The target is the bacterial Cys-tRNA(Pro)/Cys-tRNA(Cys) deacylase.

Target sequence: MTPAINLLKKLKIPHKLYPYECEAHDDFGKHAATQLGLPEAQVFKTLVAHHDKQAVVAIVPSSGMCSLKQLAKATGLKKVEMMKPAEAEKLTGYKVGGISPLAQKKLLPTVLDESALQFDEILVSGGKRGLSVGVAPQDMLTLMKWIAAPIGEE

Starting minibinder: SFEELEREVRRYAREVVRFHRRQISGPASREEVRRFKRALAEELRETPRSRALARFIRNELRDEEFPSPEEMERALRQLVKSFFYQLMQNL

The predicted pose of the binder on its target:
């Protein structure tokens, strides 16, 4: 029922829903993978960064960090910094902990860490806490025009 | 909570600035910046989060040069903020 899931259904993009139990935060960015029994490298987190008024989206493994230099390079920006959480919520239309790269309020340049391409399915937020969605990374590149680049770091 | 994390971000930023001032007192050469980056990384290596922050800073500042200590301090503060903002966006 989230905008992300509605978009996938409307466009008839193959996907699988992964609901999980969601309680108080135990660790940054790792709760979904633990609850679902999936490798952290297969579960991706969605981040919003910007330079001045130009916002971009980064999708990296939940196990790692996003390289600001590589993200800037991939998007043609001089530099980037991570957006404050409250501003990311306002811009995307999602709440932190449930920010999906799909169906955000604004269409933003979106970069997927190229490590995703080693999997037939990756998990991203389904648009609310307690819901992940599995999608084929190749479908995201071809249908959502996401950019693949080496933006993830350990 | 976000308020607790924001206080922690500010504390780490102050620690980074204070550490930087101890290491650099004048115009910074390329070698002095490298030495400072190495010393900062060692100072922050005490905890898993501190080690992750140090690694992030090292990766982002690799091959960077700064005309002054003030510009390096500004960059460090911004990197600390970006590190914690990406953790906070994922909660």

All structures and effects described here are computed predictions for the binding interface, not measurements.

The first variant is Ser29Asp + Lys37Leu + Tyr85Arg. Of these binder residues, only Tyr85 touches the target steadily, lying along its Met82 to Pro85 stretch. Predicted affinity falls sharply. The binder shifts, and Arg85 instead meets target Met65 and forms a salt bridge with Glu153, while binder Phe56 leaves target Leu68. The new ion pair apparently cannot make up for the disrupted fit.

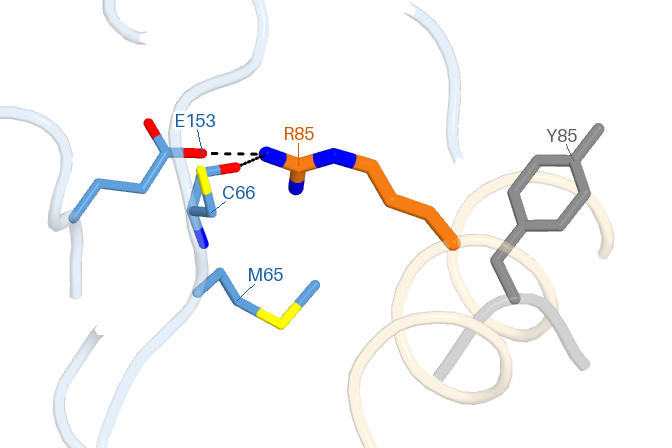
Tyr85Arg near target Met65, Cys66 and Glu153, with the old side chain gray, the new one orange and the target blue. Only one of the repeated predictions is pictured each time, with dashes for its possible hydrogen bonds; a bond that most other predictions lack is treated as absent in the text.

Arg55Leu + Arg62Lys + Leu91Ile alters residues that hydrogen-bond to the target's Glu154, Lys69 and Arg129, respectively. This variant is predicted to bind far worse, and cannot be placed reliably on the target. Leucine cannot supply Arg55's side-chain hydrogen bond, but any of the mutations could be responsible.

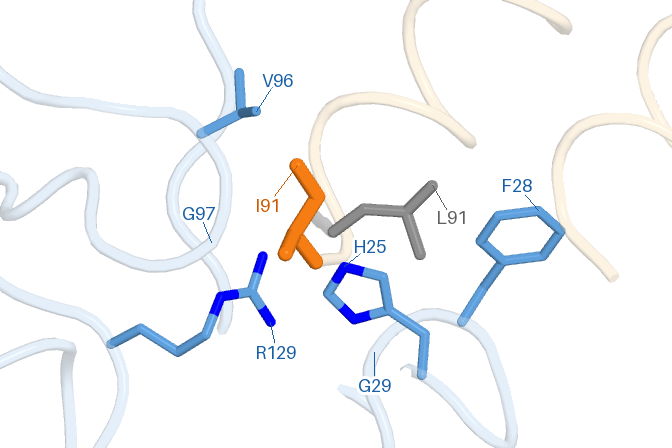
Leu91Ile overlaid on the baseline pose, near target Phe28, Val96 and Arg129.

Tyr85Arg now comes alone, replacing the ring that rests against target Met82 to Pro85. It is computed to be strongly unfavorable, with no dependable binding pose. In this background the broad aromatic surface probably helps seat the binder, and a flexible positive side chain beside target Lys84 substitutes poorly.

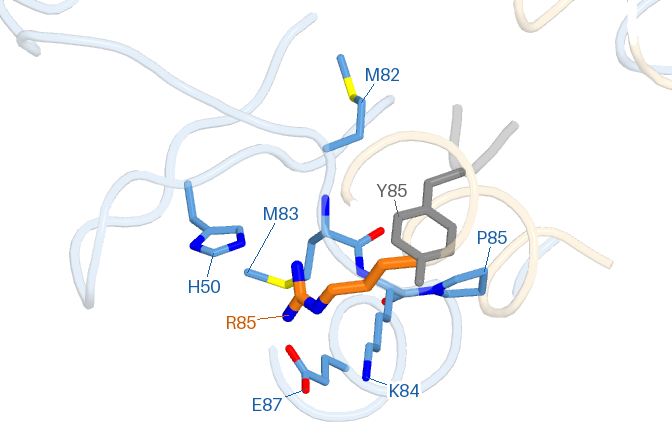
Tyr85Arg overlaid on the baseline pose, beside target Met82 to Pro85.

Asn90Gly removes a side chain that leans on target Lys45. The mutation is predicted to be harmless. Gly90 only grazes target Lys45 and Leu47, and binder Leu91 trades its hydrogen bond to target Arg129 for contact with Val96. The asparagine seems dispensable, though the starting design remains the baseline.

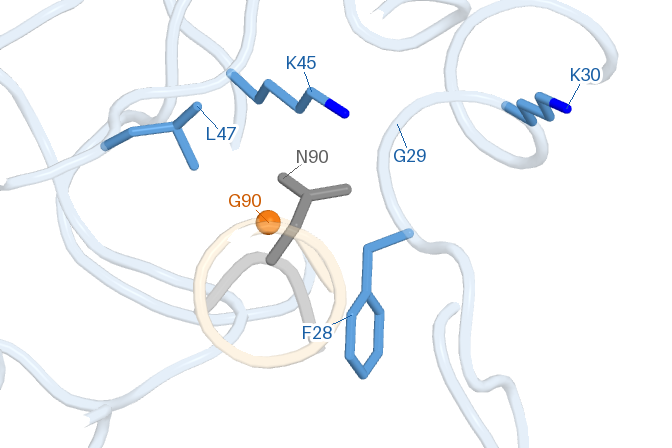
Asn90Gly near target Lys45 and Leu47.

In Arg49Leu + Glu60Asp + Phe83Met, Arg49 has no steady partner, Glu60 hydrogen-bonds to the backbone of target Leu68 and Lys69, and Phe83 touches target Met65. Predicted affinity drops steeply, and no credible pose emerges. Aspartate keeps the charge but may be too short to reach that backbone, although the other mutations could also contribute.

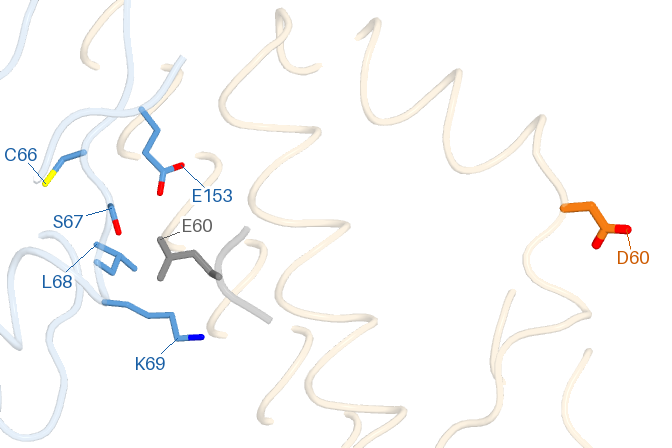
Glu60Asp overlaid on the baseline pose, near target Ser67, Leu68 and Lys69.

Pro69Ala changes a residue in the binder's fourth helix with no lasting target contact. Predicted affinity holds steady. Ala69 also stays clear of the target, and a new backbone hydrogen bond between binder Asn90 and target Phe28 brings no evident benefit. The baseline is unchanged.

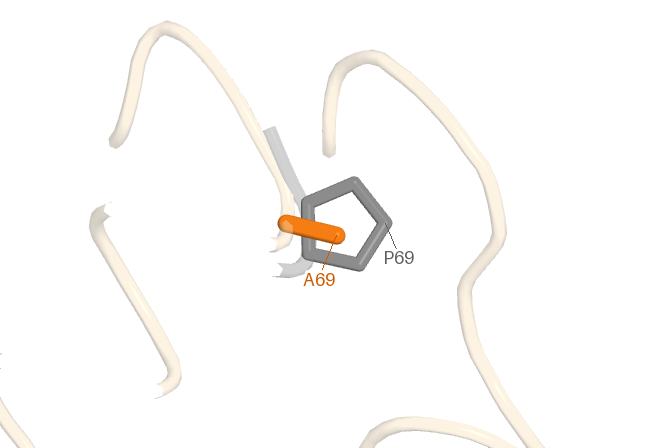
Pro69Ala, with no target residue close enough to draw.

Ser82Asp + Tyr85Arg + Met88Ile + Asn90Gly reworks the fourth helix, where the old residues touch target Met82, the Met82 to Pro85 stretch, Pro85 and Lys45, respectively. The combination is predicted to bind better and becomes the baseline. Asp82 keeps serine's hydrogen bond to the target's Met82 backbone and also reaches Leu68 and Glu81. Arg85 bonds to that same backbone, while Ile88 stays against target Pro85.

A mutation that is harmful alone can thus belong to a favorable set. Perhaps Asp82, a helical turn away, positions Arg85 and offsets its charge, but no variant isolates that pairing.

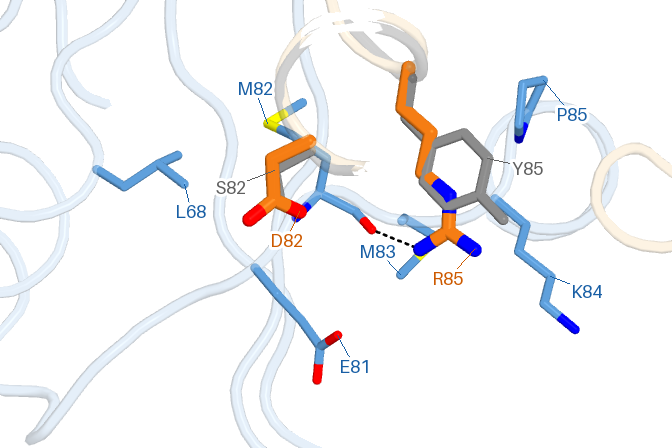
Tyr85Arg and Ser82Asp near target Leu68, Glu81, Met82 and Lys84.

Next comes Glu42Asp + Phe56Leu + Arg62Ile + Gln89Asn. Glu42 has no steady contact, Phe56 covers target Met65 and Leu68, Arg62 bonds through its backbone to target Lys69, and Gln89 bonds to the backbone of target Val48 and Met83. The set is predicted to be very harmful. In a shifted pose, Asn89 no longer reaches Val48, Ile62 loses contact, and both Leu56 and binder Glu60 lose their packing against Leu68. Uncovering that hydrophobic target residue is one plausible cost.

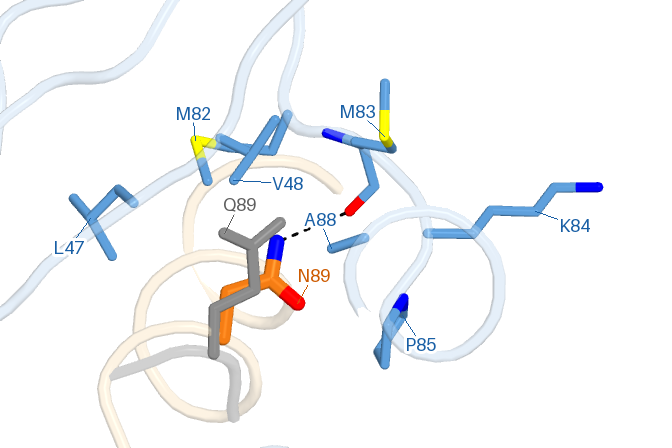
Gln89Asn near target Val48, Met82 and Met83.

Glu60Ile replaces the glutamate that lies against target Leu68 and bonds to the backbone there and at Lys69, close to the like-charged Glu153. Predicted affinity falls a long way. Ile60 finds no steady partner, the pose moves, and binder Phe56, Asn59 and Arg62 all lose contacts. Isoleucine cannot accept hydrogen bonds from backbone NH groups, so the glutamate probably serves as an anchor worth any repulsion from Glu153.

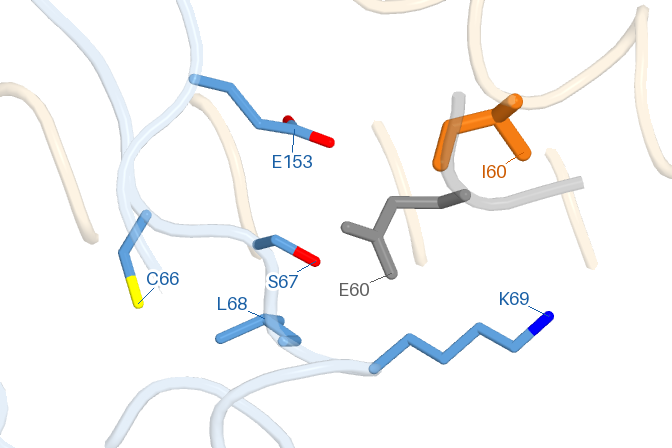
Glu60Ile near target Leu68, Lys69 and Glu153.

Glu43Arg reverses a charge on the second helix, at a position with no steady target contact. It is computed to be favorable and joins the baseline. Arg43 makes no steady contact either. Elsewhere, binder Phe2 gains target Val96 and Gln89 regains target Leu47, while Glu64 loses its salt bridge to target Lys69. These changes do not clearly explain the gain.

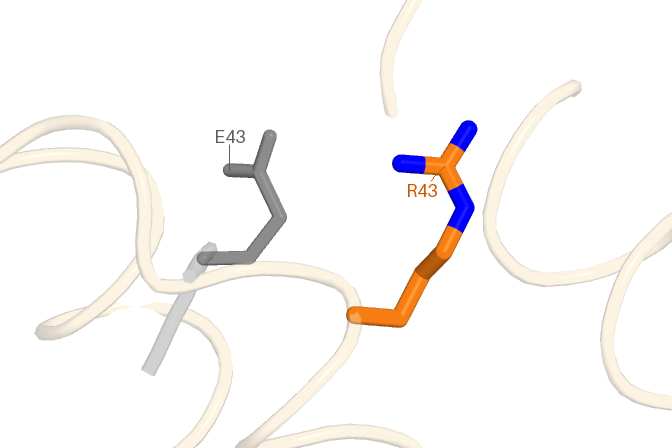
Glu43Arg, with no target residue within drawing range.

Phe2Ile + Lys37Leu + Gln89Leu follows. Phe2 touches target Val96, and Lys37 has no steady partner. Gln89 sits against target Leu47, Val48 and Ala88, bonding to the Val48 and Met83 backbone. Predicted affinity rises, and all three mutations are carried forward. Ile2 only brushes Val96, Leu37 stays out of contact, and Leu89 gives up the hydrogen bonds to rest on target Pro85. Binder Glu64 recovers its salt bridge to target Lys69. That recovery or the new hydrophobic contact may help, but the credit cannot be divided.

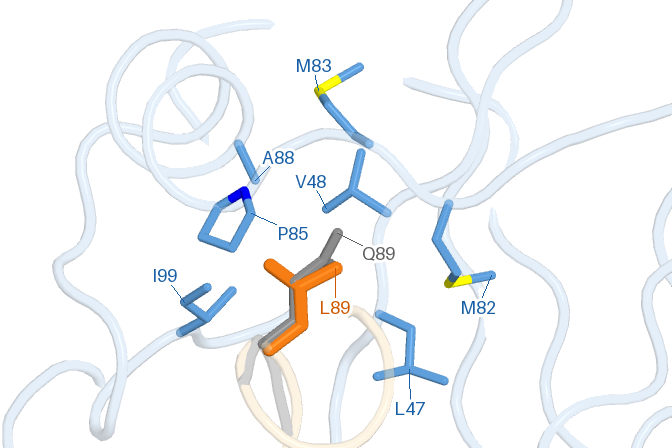
Gln89Leu among target Leu47, Val48, Met83 and Pro85.

Glu64Trp + Asp82Glu + Leu91Val changes the salt-bridge partner of target Lys69, the aspartate beside target Leu68, Glu81 and Met82, and the terminal leucine on target Phe28 and Val96. The variant is predicted to bind worse. Val91 reaches new target residues, including Gly97 to Ile99, and Glu82 keeps the backbone bond to Met82. However, Trp64 makes no steady contact, and binder Glu60 loses its bonds to Lys69. A looser hold around that lysine may outweigh the gains at the tail.

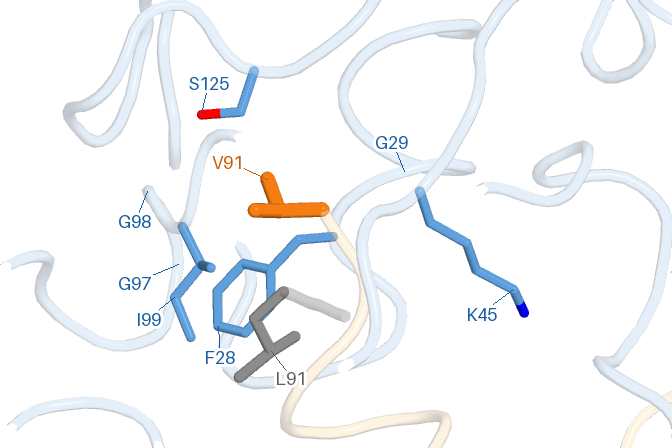
Leu91Val near target Phe28, Gly97, Gly98 and Ile99.

Leu89Met replaces the leucine resting on target Pro85. Computed affinity is essentially unchanged, and leucine stays. Met89 reaches target Leu47, Val48, Met82 and Met83, so this largely nonpolar patch seems to accept different kinds of packing about equally.

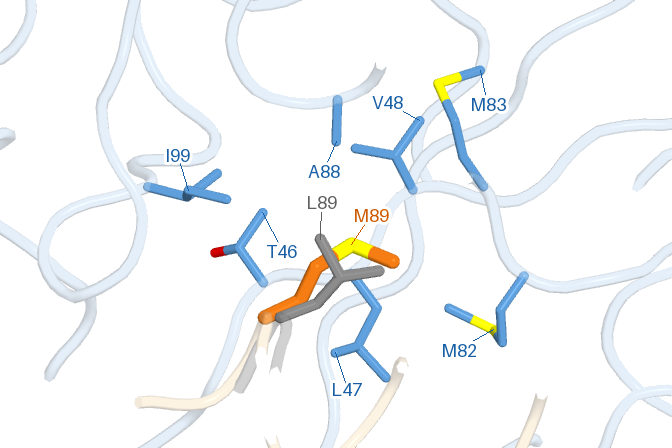
Leu89Met near target Leu47, Val48, Met82 and Met83.

Arg22Glu + Arg85Tyr + Ile88Met + Leu89Gln restores three starting residues and changes Arg22, which has no steady partner. In the baseline, Arg85 touches target Met82 and Lys84, Ile88 touches Pro85 and Val96, and Leu89 touches Pro85. The set is predicted to be harmless, but offers no gain and is not kept. Tyr85 and Met88 lie against target Pro85, and Gln89 recovers its bonds to the target backbone. Either trio appears workable in this background.

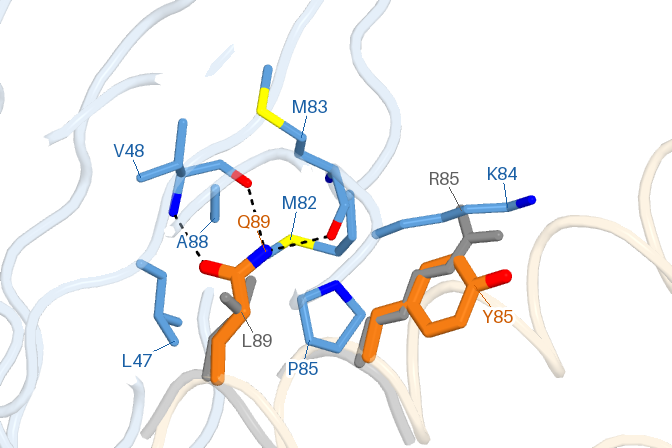
Leu89Gln and Arg85Tyr near target Val48 and Met82 to Pro85.

Phe83Tyr + Arg85Tyr + Gln86Arg + Ile88Lys again alters positions 85 and 88, along with Phe83, which touches target Met65, and Gln86. That glutamine nestles among target Leu47, Met65, Cys66 and Met82 and bonds to the Cys66 backbone. The result is computed to be highly unfavorable. The pose shifts, Tyr83 loses contact, and Lys88 only skims the target. Arg86 lacks the Cys66 bond and approaches the positive Lys45. Since Tyr85 keeps its familiar contacts, the likelier cause is added charge or polarity against a mostly hydrophobic surface.

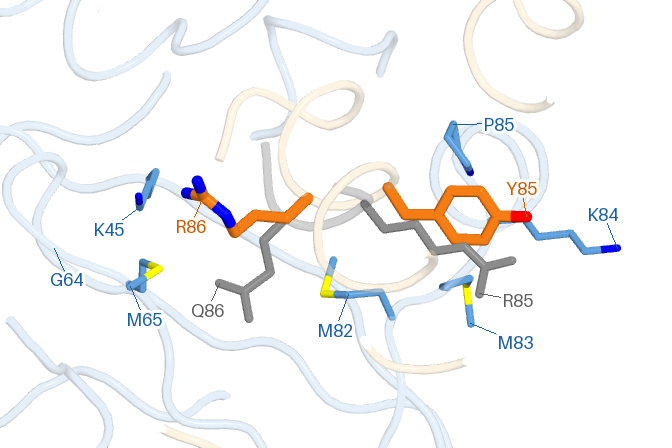
Gln86Arg and Arg85Tyr near target Lys45, Met65 and Met82 to Pro85.

Ser1His changes the binder's first residue, which has no steady target contact. Predicted affinity stays about level, so the baseline stands. His1 bonds to the backbone of target Asp26, but a hydrogen bond at an exposed chain end probably gains little over bonding to water.

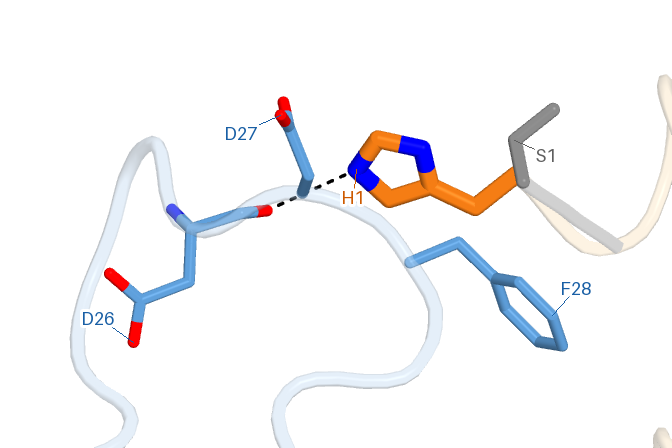
Ser1His near target Asp26, Asp27 and Phe28.

In Ile2Met + Phe56Tyr + Leu79Met, Ile2 brushes target Val96, Phe56 lies against target Leu68, and Leu79 grazes that same leucine. Predicted affinity falls. Met2 reaches target Pro85, but Tyr56 moves to Met65, Met79 loses contact, and binder Glu60 loses its packing on Leu68 and a bond to the Lys69 backbone. The erosion around Leu68 is a plausible cause, though no single mutation can be blamed.

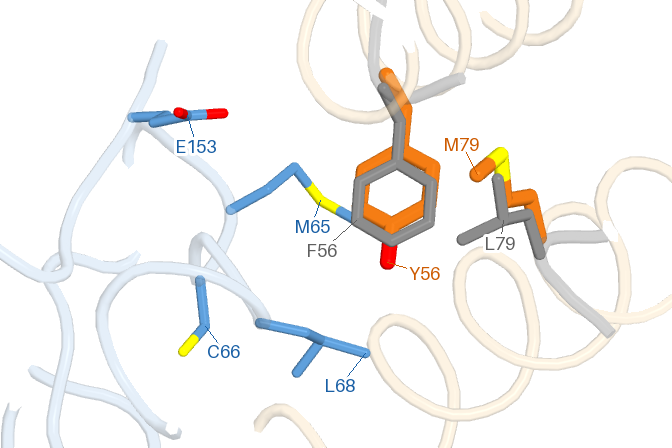
Phe56Tyr and Leu79Met near target Met65 and Leu68.

The best design carries Phe2Ile + Lys37Leu + Glu43Arg + Ser82Asp + Tyr85Arg + Met88Ile + Gln89Leu + Asn90Gly. It is predicted to bind far better than the start, with a confidently modelled interface.

Final sequence: SIEELEREVRRYAREVVRFHRRQISGPASREEVRRFLRALAERLRETPRSRALARFIRNELRDEEFPSPEEMERALRQLVKDFFRQLILGL

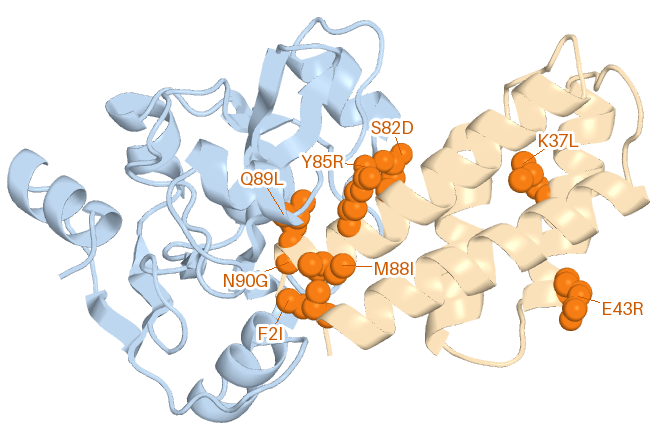
The final complex, with the target pale blue, the binder pale orange and the mutated side chains as orange spheres.

The predictions favor a binder that holds target Leu68 and Lys69 with its third helix and the following loop. The clearest case is Glu60, whose carboxylate reaches the target backbone. Phe56 against Leu68 and Glu64 paired with Lys69 also look worth keeping, although they are only changed alongside other residues.

On the fourth helix, the predictions favor Phe83 against target Met65, a neutral Gln86 bonding to the Cys66 backbone, and Asp82 bonding to the Met82 backbone. Binder position 85 takes tyrosine, or arginine when accompanied by changes such as Asp82 and Ile88. Position 88 suits a hydrophobic side chain against target Pro85, position 89 accepts leucine, methionine or glutamine, and position 90 needs no side chain.

The predictions argue against a hydrophobic replacement for Glu60 and against Arg85 on its own. More tentatively, they disfavor shortening Glu60, placing positive charges at binder positions 86 and 88, and gaining contacts at the chain ends at the expense of the hold on target Leu68 and Lys69.